Designing an antibody Fv against a Morganellaceae single-stranded DNA-binding protein

The surface covered by this Fv centred on a helix of the Morganellaceae single-stranded DNA-binding protein, where charged and hydrophobic side chains lay close together. Both antibody chains met that helix, with VH extending onto a neighbouring patch around a tyrosine and VL onto a strand offering backbone hydrogen bonds. All structures and binding effects described here were computed, and none is an experimental result.

Target sequence: MELLNKVQLIARLGSSPKDNLKYSERNGEAMTYFSVAINRHDSEGKPITDWFNISAYGKIAEIAANFGQKGQLVYIEAKLQPTNNSCSIIMNFQTGVFRVLPNSRNTNAGAQNG

Starting Fv: VH: EVKLEESGGGLVQPGGSMKLSCAASGFDFKLYYMDWVRQSPEKGLEWVAEINPGKAPPAIHYAESVKGRFTVSRDDSKSSVYLQMNSLRAEDTGIYYCSGITFAYWGQGTLVTVSA VL: QVVLTQSPGIMSASPGEKVTITCSASSSLKEIYWFQQKPGTSPKLWIYSTSSLASGVPARFRGSGSGTSYSLTISRMEAEDAATYYCQQFLITPPTFGGGTKLEIK

In silico complex, binder last:
């Protein structure tokens, strides 16, 4: 029996992943972190922006750093990693997907949840 | 502009040794994985080795076919990666490419011919 | 290791024809990568992360697929598209490449 731990987002990059690209001194693994934004509307029609912080490790971090730029529409697959009283969203070699999507003229910012 | 340039290939006898070099420019070399990939008519494209970024000591992985015979290294101050090849065999013949930024960029390749 | 099997090995297409090249994986993958190689040159990254075109790649190219089945499609063949195309994975160590598909112009 396989259990599931998967996060999928279609969101706009709030920062360029290359700006935080670094390596682990322990094993030389590439890592970065960046933010993504999803715009939506609440029940009263008021705009709301949901922000998510993503950490990426290994070659997927290099992919994000090479191809990702602030403002781009991206598709992300990641997993939840428990921390103290919260969860981090992480991408690694086994669970990560980072794809830059075509920038549609008809962006649907209020309805682009998930 | 990202550039990768391999050198050091040539003709060598079975059992011999050869060292390949790859000079990189146009990106912050010390932050990126580097790979060696070889190409032959018989086996096509075949990954050879990777060396991770990092200061002490970088993680390194080899294809089983070359493990124990090949050694990859990097010199971040010279933006260069190297492949020391020992105990060479006929099946090691091919064009050797260095590749960077997760296979996004490739050099022109250097030919290694292992022939008696 | 993950074996990538490309089909067909060789094909020809006339200008304007739709071309589809397939890559089948021996294990389920998250992503596949495509490279274009012309004679006397090194491979060039063509499609990354299954469906994203590398810089400078014409919009007539499309990548698609999931799991064990992936494809590269050219909506309308042009003479400059004649080349050998390789699929690749590096999600599961060791990185492996397909055997290539040689695409010729009629």
């Amino acid at each position: 029996m396989e259990l599931l731990n998967k996060v999928q987002l279609i969101a706009r990059l709030g920062s360029s992943p290359k700006d935080n690209l670094k390596y682990s001194e322990r094993n030389g693994e590439a890592m970065t972190y960046f933010s993504v934004a999803i715009n939506r509307h609440d029940s009263e029609g008021k705009p709301i922006t949901d922000w998510f912080n993503i950490s990426a490790y290994g070659k997927i971090a290099e992919i994000a750093a090479n191809f990702g730029q602030k403002g781009q529409l991206v598709y992300i697959e990641a997993k939840l990693q428990p921390t103290n009283n919260s969860c981090s969203i992480i991408m690694n070699f086994q669970t990560g997907v980072f794809r830059v999507l075509p920038n549609s003229r008809n962006t649907n910012a209020g309805a682009q949840n998930g | 502009e990202v550039k990768l340039e391999e050198s050091g290939g040539g003709l060598v006898q079975p059992g011999g040794s050869m060292k390949l070099s790859c000079a990189a420019s146009g990106f912050d070399f010390k932050l990126y994985y580097m790979d060696w990939v070889r190409q032959s008519p018989e086996k096509g494209l075949e990954w050879v080795a990777e060396i991770n970024p990092g200061k002490a000591p970088p993680a390194i992985h080899y294809a089983e076919s070359v493990k124990g015979r090949f050694t990859v290294s990097r010199d971040d101050s010279k933006s260069s990666v190297y492949l020391q090849m020992n105990s060479l065999r006929a099946e090691d013949t091919g064009i050797y490419y260095c590749s960077g930024i997760t296979f996004a960029y490739w050099g022109q390749g250097t030919l290694v011919t292992v022939s008696a | 290791q993950v074996v990538l099997t490309q089909s067909p090995g060789i094909m020809s297409a006339s200008p304007g024809e739709k071309v589809t090249i397939t890559c089948s994986a021996s294990s389920s993958l998250k992503e596949i990568y495509w490279f274009q190689q012309k004679p006397g040159t090194s491979p060039k990254l063509w499609i990354y992360s299954t469906s994203s075109l590398a810089s400078g790649v014409p919009a007539r190219f499309r990548g698609s697929g999931s799991g064990t089945s992936y494809s590269l499609t050219i909506s309308r063949m042009e003479a400059e598209d004649a080349a050998t195309y390789y699929c690749q994975q590096f999600l599961i160590t060791p990185p492996t490449f397909g055997g290539g598909t040689k695409l010729e112009i009629k």

Numbering is sequential along each chain. Binder residues always carry VH or VL, and all others belong to the target. At the outset, VH D35 and VH E50 formed salt bridges with K59 on the helix, VH T102 hydrogen-bonded to E62, and VL side chains covered I63 and F67. Each candidate was compared with the parent sequence, meaning the best design up to that point.

1. The combination of VL F90L, VL I92Q and VL P95D was predicted to be neutral, and the parent sequence stayed. In CDR-L3, the phenylalanine had touched K59, I63 and F93, whereas leucine reached only K59. The glutamine, like the isoleucine before it, made no steady contact, and the aspartate only grazed K59. Elsewhere, VH N52 lost contact with G28.

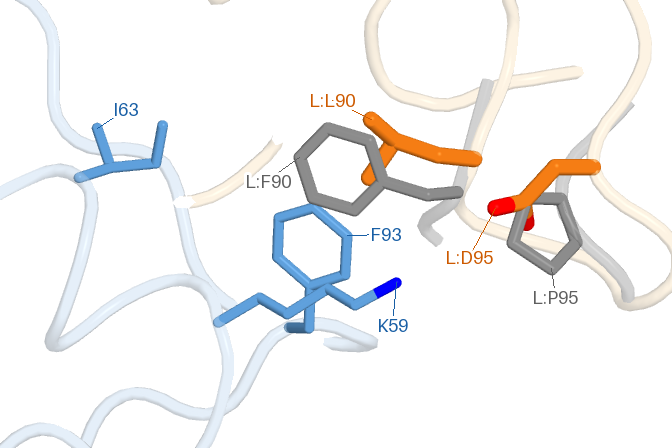
VL F90L and VL P95D are shown near K59, I63 and F93, with old side chains gray, new ones orange and target residues blue. In every panel, a dashed line is a polar contact in that particular model; the discussion ignores those that don't recur across predictions.

2. On its own, VL F90L was predicted to weaken binding and was not kept. The complex could not be modelled reliably, though losing the ring's coverage of I63 and F93 was a plausible cause. The accompanying changes in candidate 1 had apparently offset this cost, in a way the contacts did not explain.

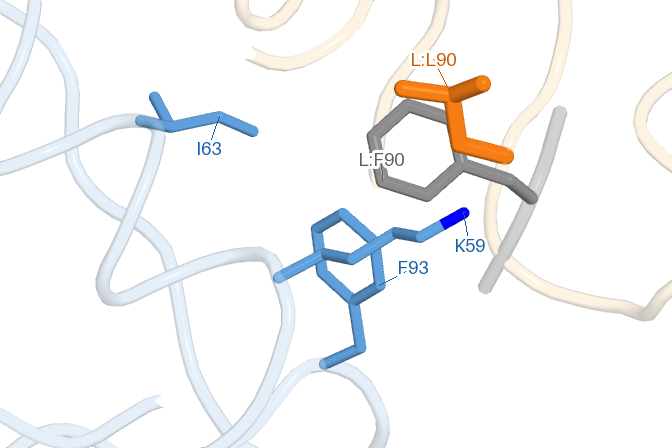
VL F90L is shown with target K59, I63 and F93.

3. Pairing VH L31A with VH Y33Q was predicted to be strongly deleterious, and both were discarded. In CDR-H1, the leucine had rested against L21 and Y23, while the tyrosine had contacted A30, G58, K59 and E62. Removing so much nonpolar surface at once may have loosened the loop, but there was no dependable structure to check.

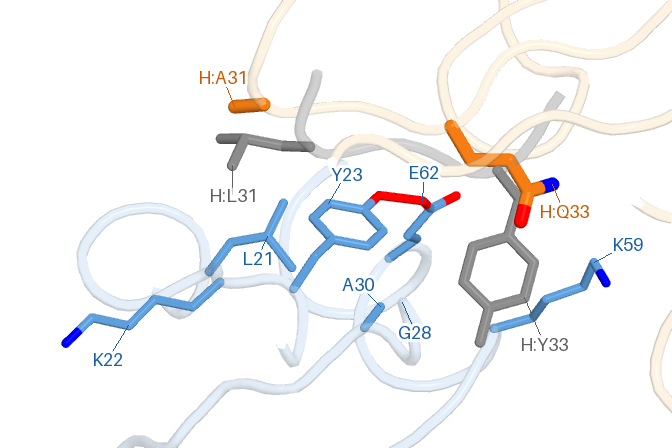
VH Y33Q and VH L31A appear among target residues including L21, Y23, A30, K59 and E62.

4. The change VL S51W was predicted to weaken binding, so serine stayed. This CDR-L2 residue had only brushed R99, but its neighbours VL S49 and VL S52 hydrogen-bonded to the target strand. A bulky indole might have disturbed that close approach, although the candidate's placement was uncertain.

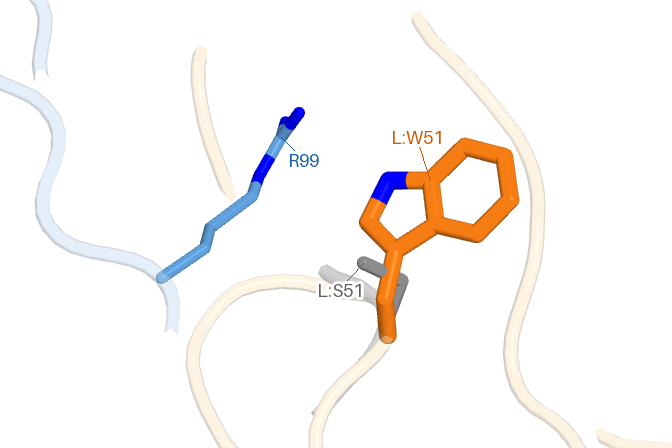
VL S51W is shown beside target R99.

5. In CDR-H3, VH Y105D was predicted to be neutral and was not adopted. The tyrosine had made only glancing contact with N66, and aspartate found no steady partner, suggesting that the position contributed little in this parent sequence. VH contacts with G28, G58 and I63 also lapsed without evident cost.

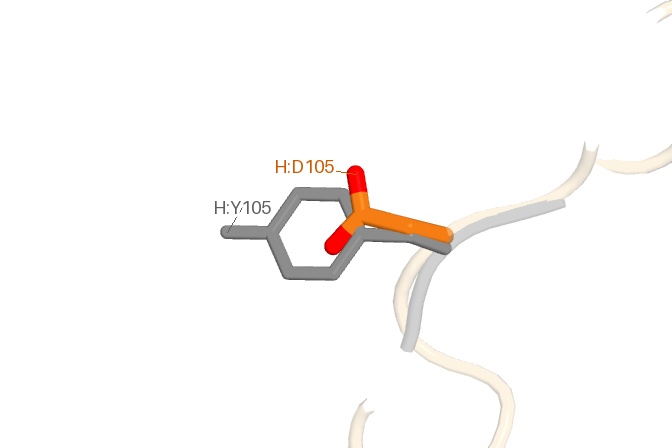
VH Y105D is shown with the old binder laid onto the new pose and no target residue near enough to draw.

6. Together, VH P53L and VH A59L were predicted to be deleterious, and neither was retained. The proline had lain against Y23 and G28, with the alanine just reaching N27. No reliable arrangement emerged for the pair. Losing proline's backbone constraint or crowding CDR-H2 with larger side chains could each have been responsible.

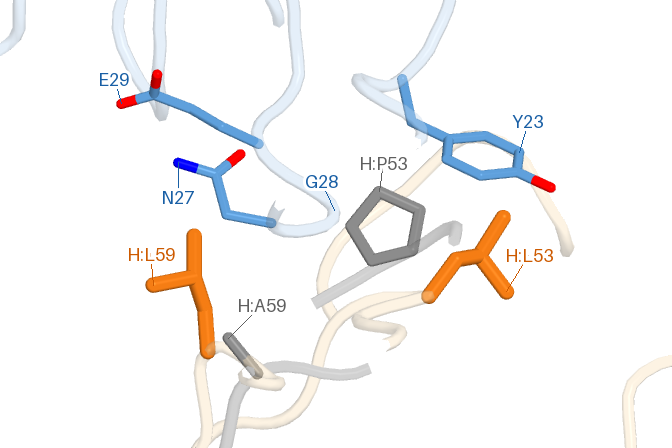
VH P53L and VH A59L are shown with target Y23, N27, G28 and E29.

7. With VH Y33G, binding was predicted to stay about the same, and the parent sequence stood. The ring's contacts vanished, as did those of VH L31 with L21 and Y23 and of VH Y32 with E62. However, the glycine backbone hydrogen-bonded to Y23 and E62, and VH N52 gained contact with Y23. Despite its many contacts, the tyrosine seemed replaceable.

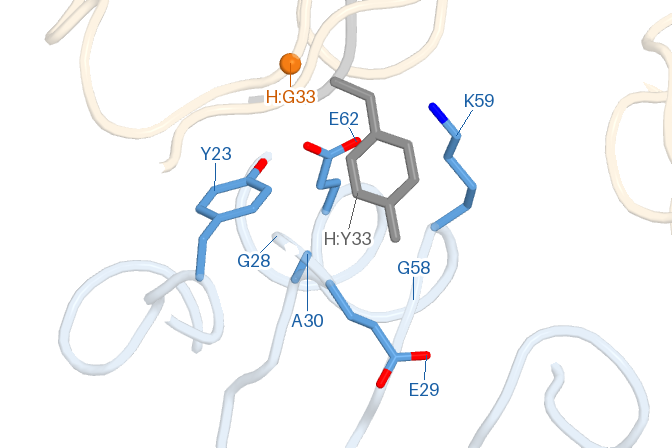
VH Y33G appears with target residues including Y23, A30, G58, K59 and E62.

8. The substitution VL S49Y was predicted to be neutral and was not carried forward. Serine's hydrogen bonds with F98 and R99 gave way to tyrosine contacts with I60, I63, V97, F98 and R99. Meanwhile, VL E31 lost contact with V97, VL F90 with K59 and VH N52 with G28. The added packing apparently only balanced what was surrendered.

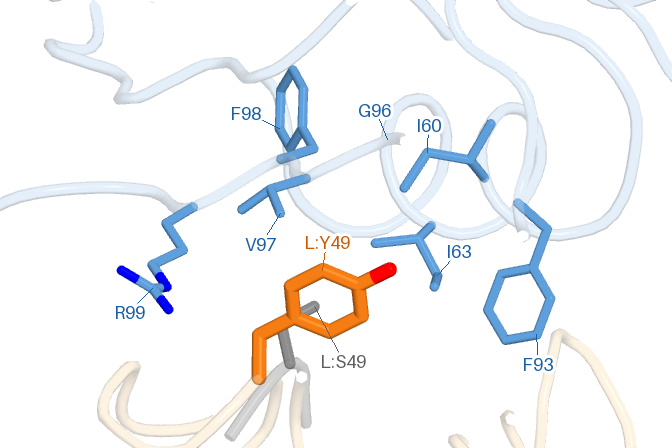
VL S49Y is shown with target residues including I60, I63, V97, F98 and R99.

9. Combining VH T102V and VL S52N was predicted to weaken binding greatly, leaving the parent sequence in place. The threonine had touched K59 and I63 and hydrogen-bonded to E62, while the serine had bonded to the V100 backbone. Valine resembles threonine in shape but lacks its hydroxyl, which offered one explanation. The changes were not separated, however, and no trustworthy complex was obtained.

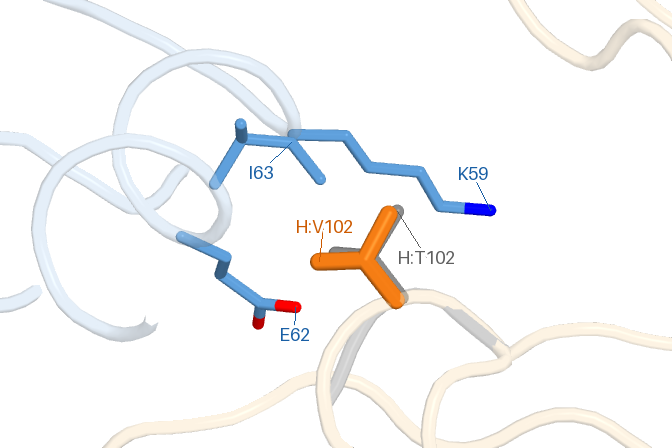
VH T102V is shown near target K59, E62 and I63, with the candidate laid onto the earlier design's pose.

10. The pair VH Y33R and VL F90Y was predicted to strengthen binding and gave the new parent sequence. The Fv shifted, and arginine gave up the tyrosine's A30 and G58 contacts to lie against Y23 and form a salt bridge with E62, despite the nearby positive charge of K59. VL Y90 kept K59 and I63, lost F93 and added a backbone hydrogen bond to K59. New hydrogen bonds joined VH N52 to G28 and VH T102 to N66, while VH L31 left L21 and Y23. The salt bridge was an attractive explanation, but neither change was isolated.

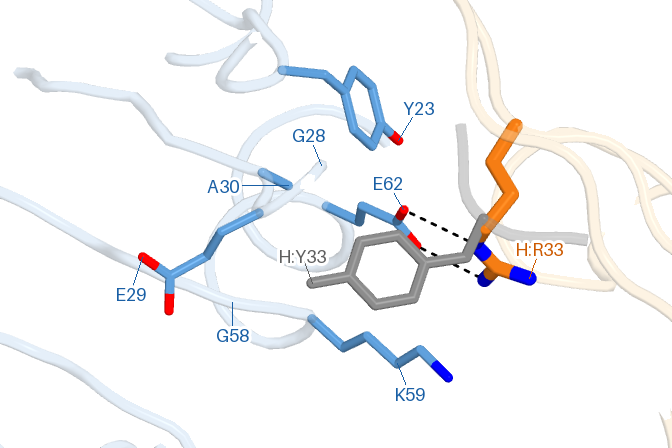
VH Y33R appears with target residues including Y23, A30, G58, K59 and E62.

11. The single change VL Y90L was predicted to be beneficial and was carried forward. Leucine still contacted K59 and I63, though the backbone hydrogen bond went. VH R33 now lay against K59, and hydrogen bonds formed from VH I101 to N66 and VH T102 to E62, while CDR-H3 lost contacts with F67. The smaller side chain may have let the helix settle against VH. Since leucine had been unfavourable in candidate 2, its value probably depended on VH R33 and the shifted pose.

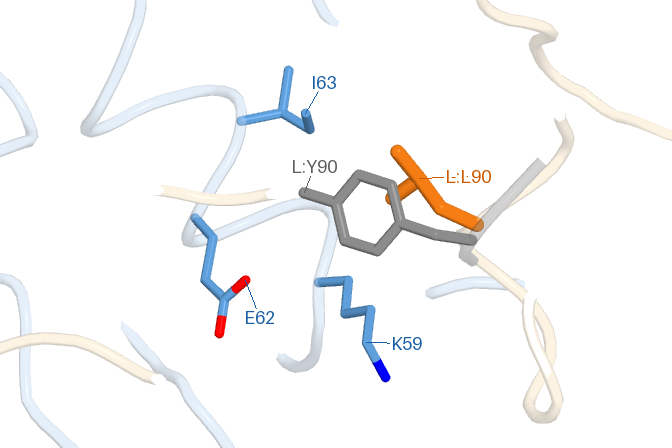
VL Y90L is shown with target K59, E62 and I63.

12. A candidate carrying VL E31Y, VL S51N and VL S52Q was predicted to be strongly deleterious and was dropped. The glutamate had contacted V97 and formed a salt bridge with R99, which VL S51 only skimmed, and VL S52 had bonded to the V100 backbone. Loss of the charge pair may have mattered, but the new geometry was too uncertain to assign a cause.

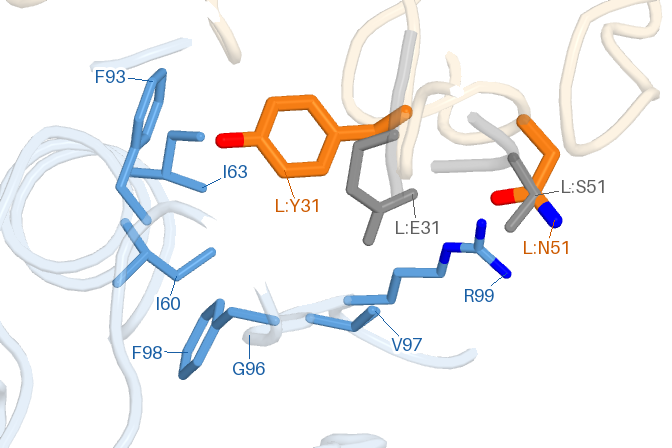
VL E31Y and VL S51N appear with target residues including I63, V97, F98 and R99.

13. Introducing VL K30M, VL S52D and VL L90Y was predicted to weaken binding sharply, and none was kept. No convincing complex resulted. Methionine could not preserve the lysine's salt bridge with E77, even if it relieved repulsion from K6, and aspartate may have suited the V100 backbone poorly. The tyrosine also reversed the favourable change of candidate 11, so all three could have contributed.

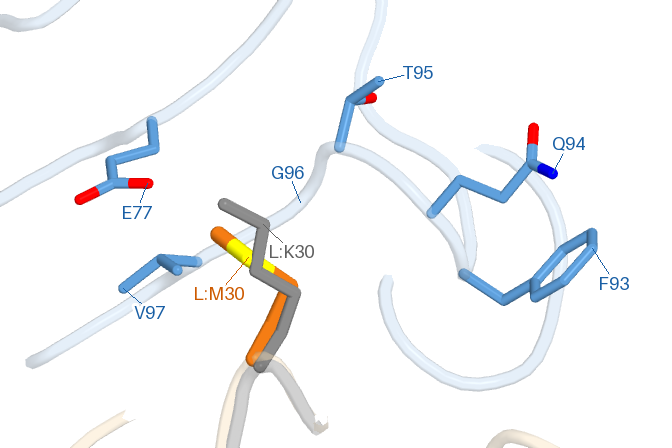
VL K30M is shown near target residues including E77, Q94, T95 and V97, with the candidate laid onto the earlier design's pose.

14. The adjacent changes VH I101V and VH T102V were predicted to be deleterious and were set aside. VH V101 preserved both the packing and the backbone hydrogen bond with N66. VH V102 still touched E62 and I63 but lacked threonine's hydrogen bonds to E62 and N66. The missing hydroxyl was therefore the likeliest cause, consistent with candidate 9, although that change was never made alone.

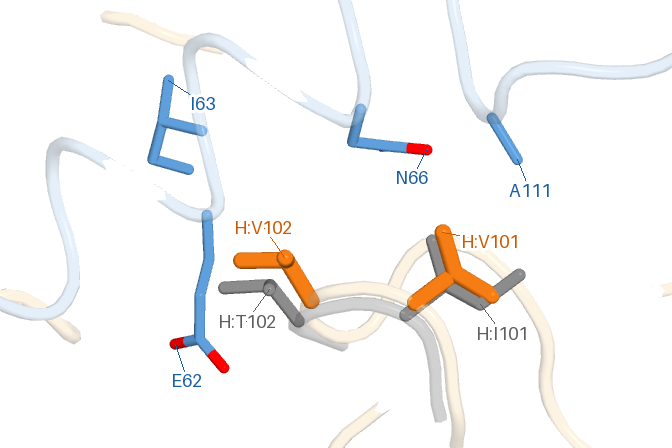
VH T102V and VH I101V are shown with target E62, I63, N66 and A111.

15. Taken together, VH Y32R, VH G54K and VL S52N were predicted to strengthen binding, and all entered the parent sequence. Where tyrosine had scarcely reached L21 and N66, arginine lay against L21 and hydrogen-bonded to N66 and the Q112 backbone. VH G26, VH F27 and VH D28 also engaged N113 and G114 at the end of the target chain, though VH T102 lost I63. VL N52 retained the bond to V100 and added packing there, whereas VH K54 had no steady contact. The broader CDR-H1 interface plausibly helped, but individual contributions remained unresolved.

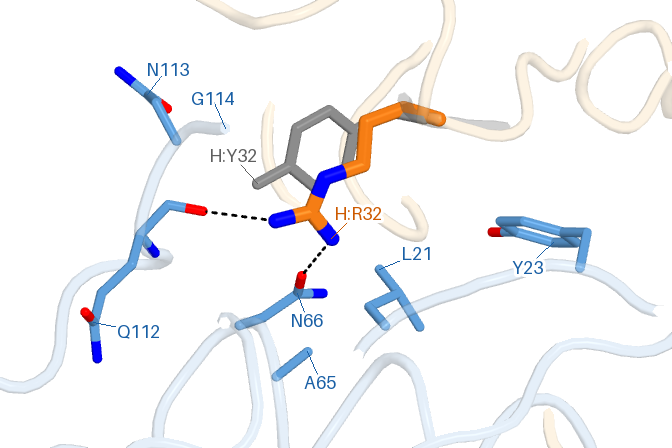
VH Y32R appears with target residues including L21, N66, Q112, N113 and G114.

16. The set VL E31I, VL S55V and VL L90I was predicted to weaken binding and was not retained. VL I31 touched I63 and V97 but forfeited the R99 salt bridge. VL V55 firmed up marginal contacts with A109 and G110, and VL I90 kept K59 and I63 while adding a backbone hydrogen bond to K59. Elsewhere, VL T93 lost its bond to K59 and VL L91 its contact with I60. The extra hydrophobic contact apparently did not repay these losses.

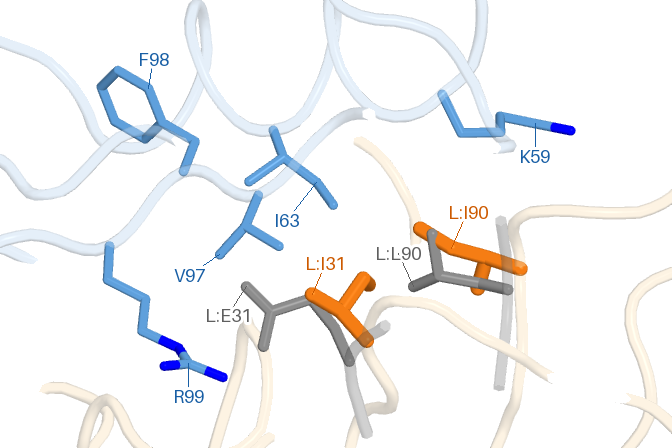
VL E31I and VL L90I are shown with target K59, I63, V97, F98 and R99.

17. In CDR-L1, VL K30F with VL E31A was predicted to be severely deleterious, so the parent sequence remained. The lysine had paired with E77 and lain along Q94, T95 and V97, and the glutamate had paired with R99. The candidate could not be placed with confidence, but neither replacement could form a salt bridge, again suggesting a need for complementary charges here.

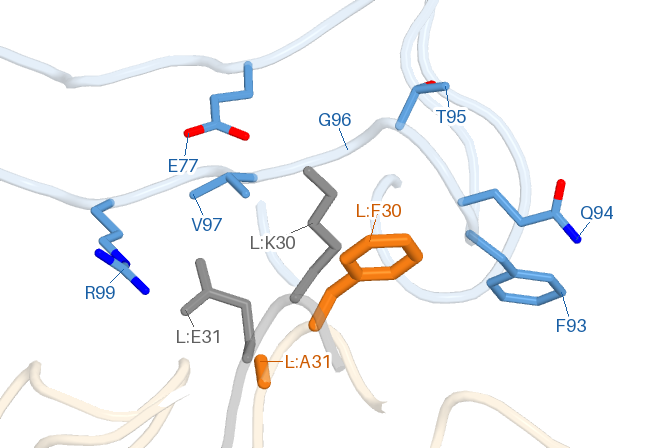
VL K30F and VL E31A appear with target residues including E77, Q94, T95, V97 and R99.

18. The reversions VH R32Y, VH R33Y and VL L90F were predicted to weaken binding greatly and were rejected. The Fv shifted, losing the E62 salt bridge, the VH R32 hydrogen bonds to N66 and Q112, and the contacts with N113 and G114. All three rings still found partners, and VH T102 regained K59 and I63. Aromatic packing seemed a poor substitute for the arginines' polar network, though the phenylalanine may have shared the cost.

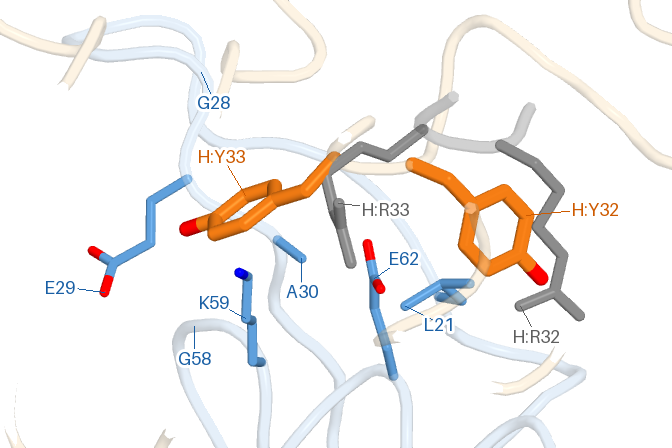
VH R33Y and VH R32Y are shown with target residues including L21, G58, K59 and E62.

The best design was candidate 15, which had a confidently modelled interface and was predicted to bind far better than the starting Fv. It carried VH Y32R, VH Y33R, VH G54K, VL S52N and VL F90L.

Final Fv: VH: EVKLEESGGGLVQPGGSMKLSCAASGFDFKLRRMDWVRQSPEKGLEWVAEINPKKAPPAIHYAESVKGRFTVSRDDSKSSVYLQMNSLRAEDTGIYYCSGITFAYWGQGTLVTVSA VL: QVVLTQSPGIMSASPGEKVTITCSASSSLKEIYWFQQKPGTSPKLWIYSTSNLASGVPARFRGSGSGTSYSLTISRMEAEDAATYYCQQLLITPPTFGGGTKLEIK

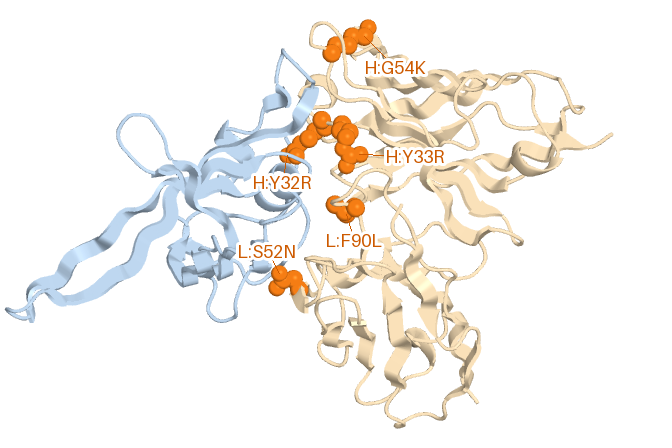
The whole final complex is shown with the target pale blue, the binder pale orange and side chains that differ from the start as orange spheres.

Overall, the predictions favoured a binder that met the helix's polar side chains with matching partners: VH R33 for E62, VH E50 for K59, and the hydroxyl of VH T102 for E62 and N66. VH R32 extended this network from N66 to the target's terminal loop, although such a tail may be mobile in solution. The nonpolar surface was covered by VL L90 and VL Y33 at I63, by VL L45 and VL Y48 at F67, and by VH P53 at Y23. Leucine at VL position 90 was favoured only alongside VH R33.

Along the strands, the predictions favoured keeping VL K30 opposite E77 and VL E31 opposite R99, with small polar residues at VL positions 49 and 52 to bond to the target backbone. They argued against replacing those charges or the VH T102 hydroxyl with hydrophobic groups, although that evidence came from combined changes. Added bulk, whether an aromatic ring in CDR-L2 or paired leucines in CDR-H2, brought no predicted gain and was more often deleterious.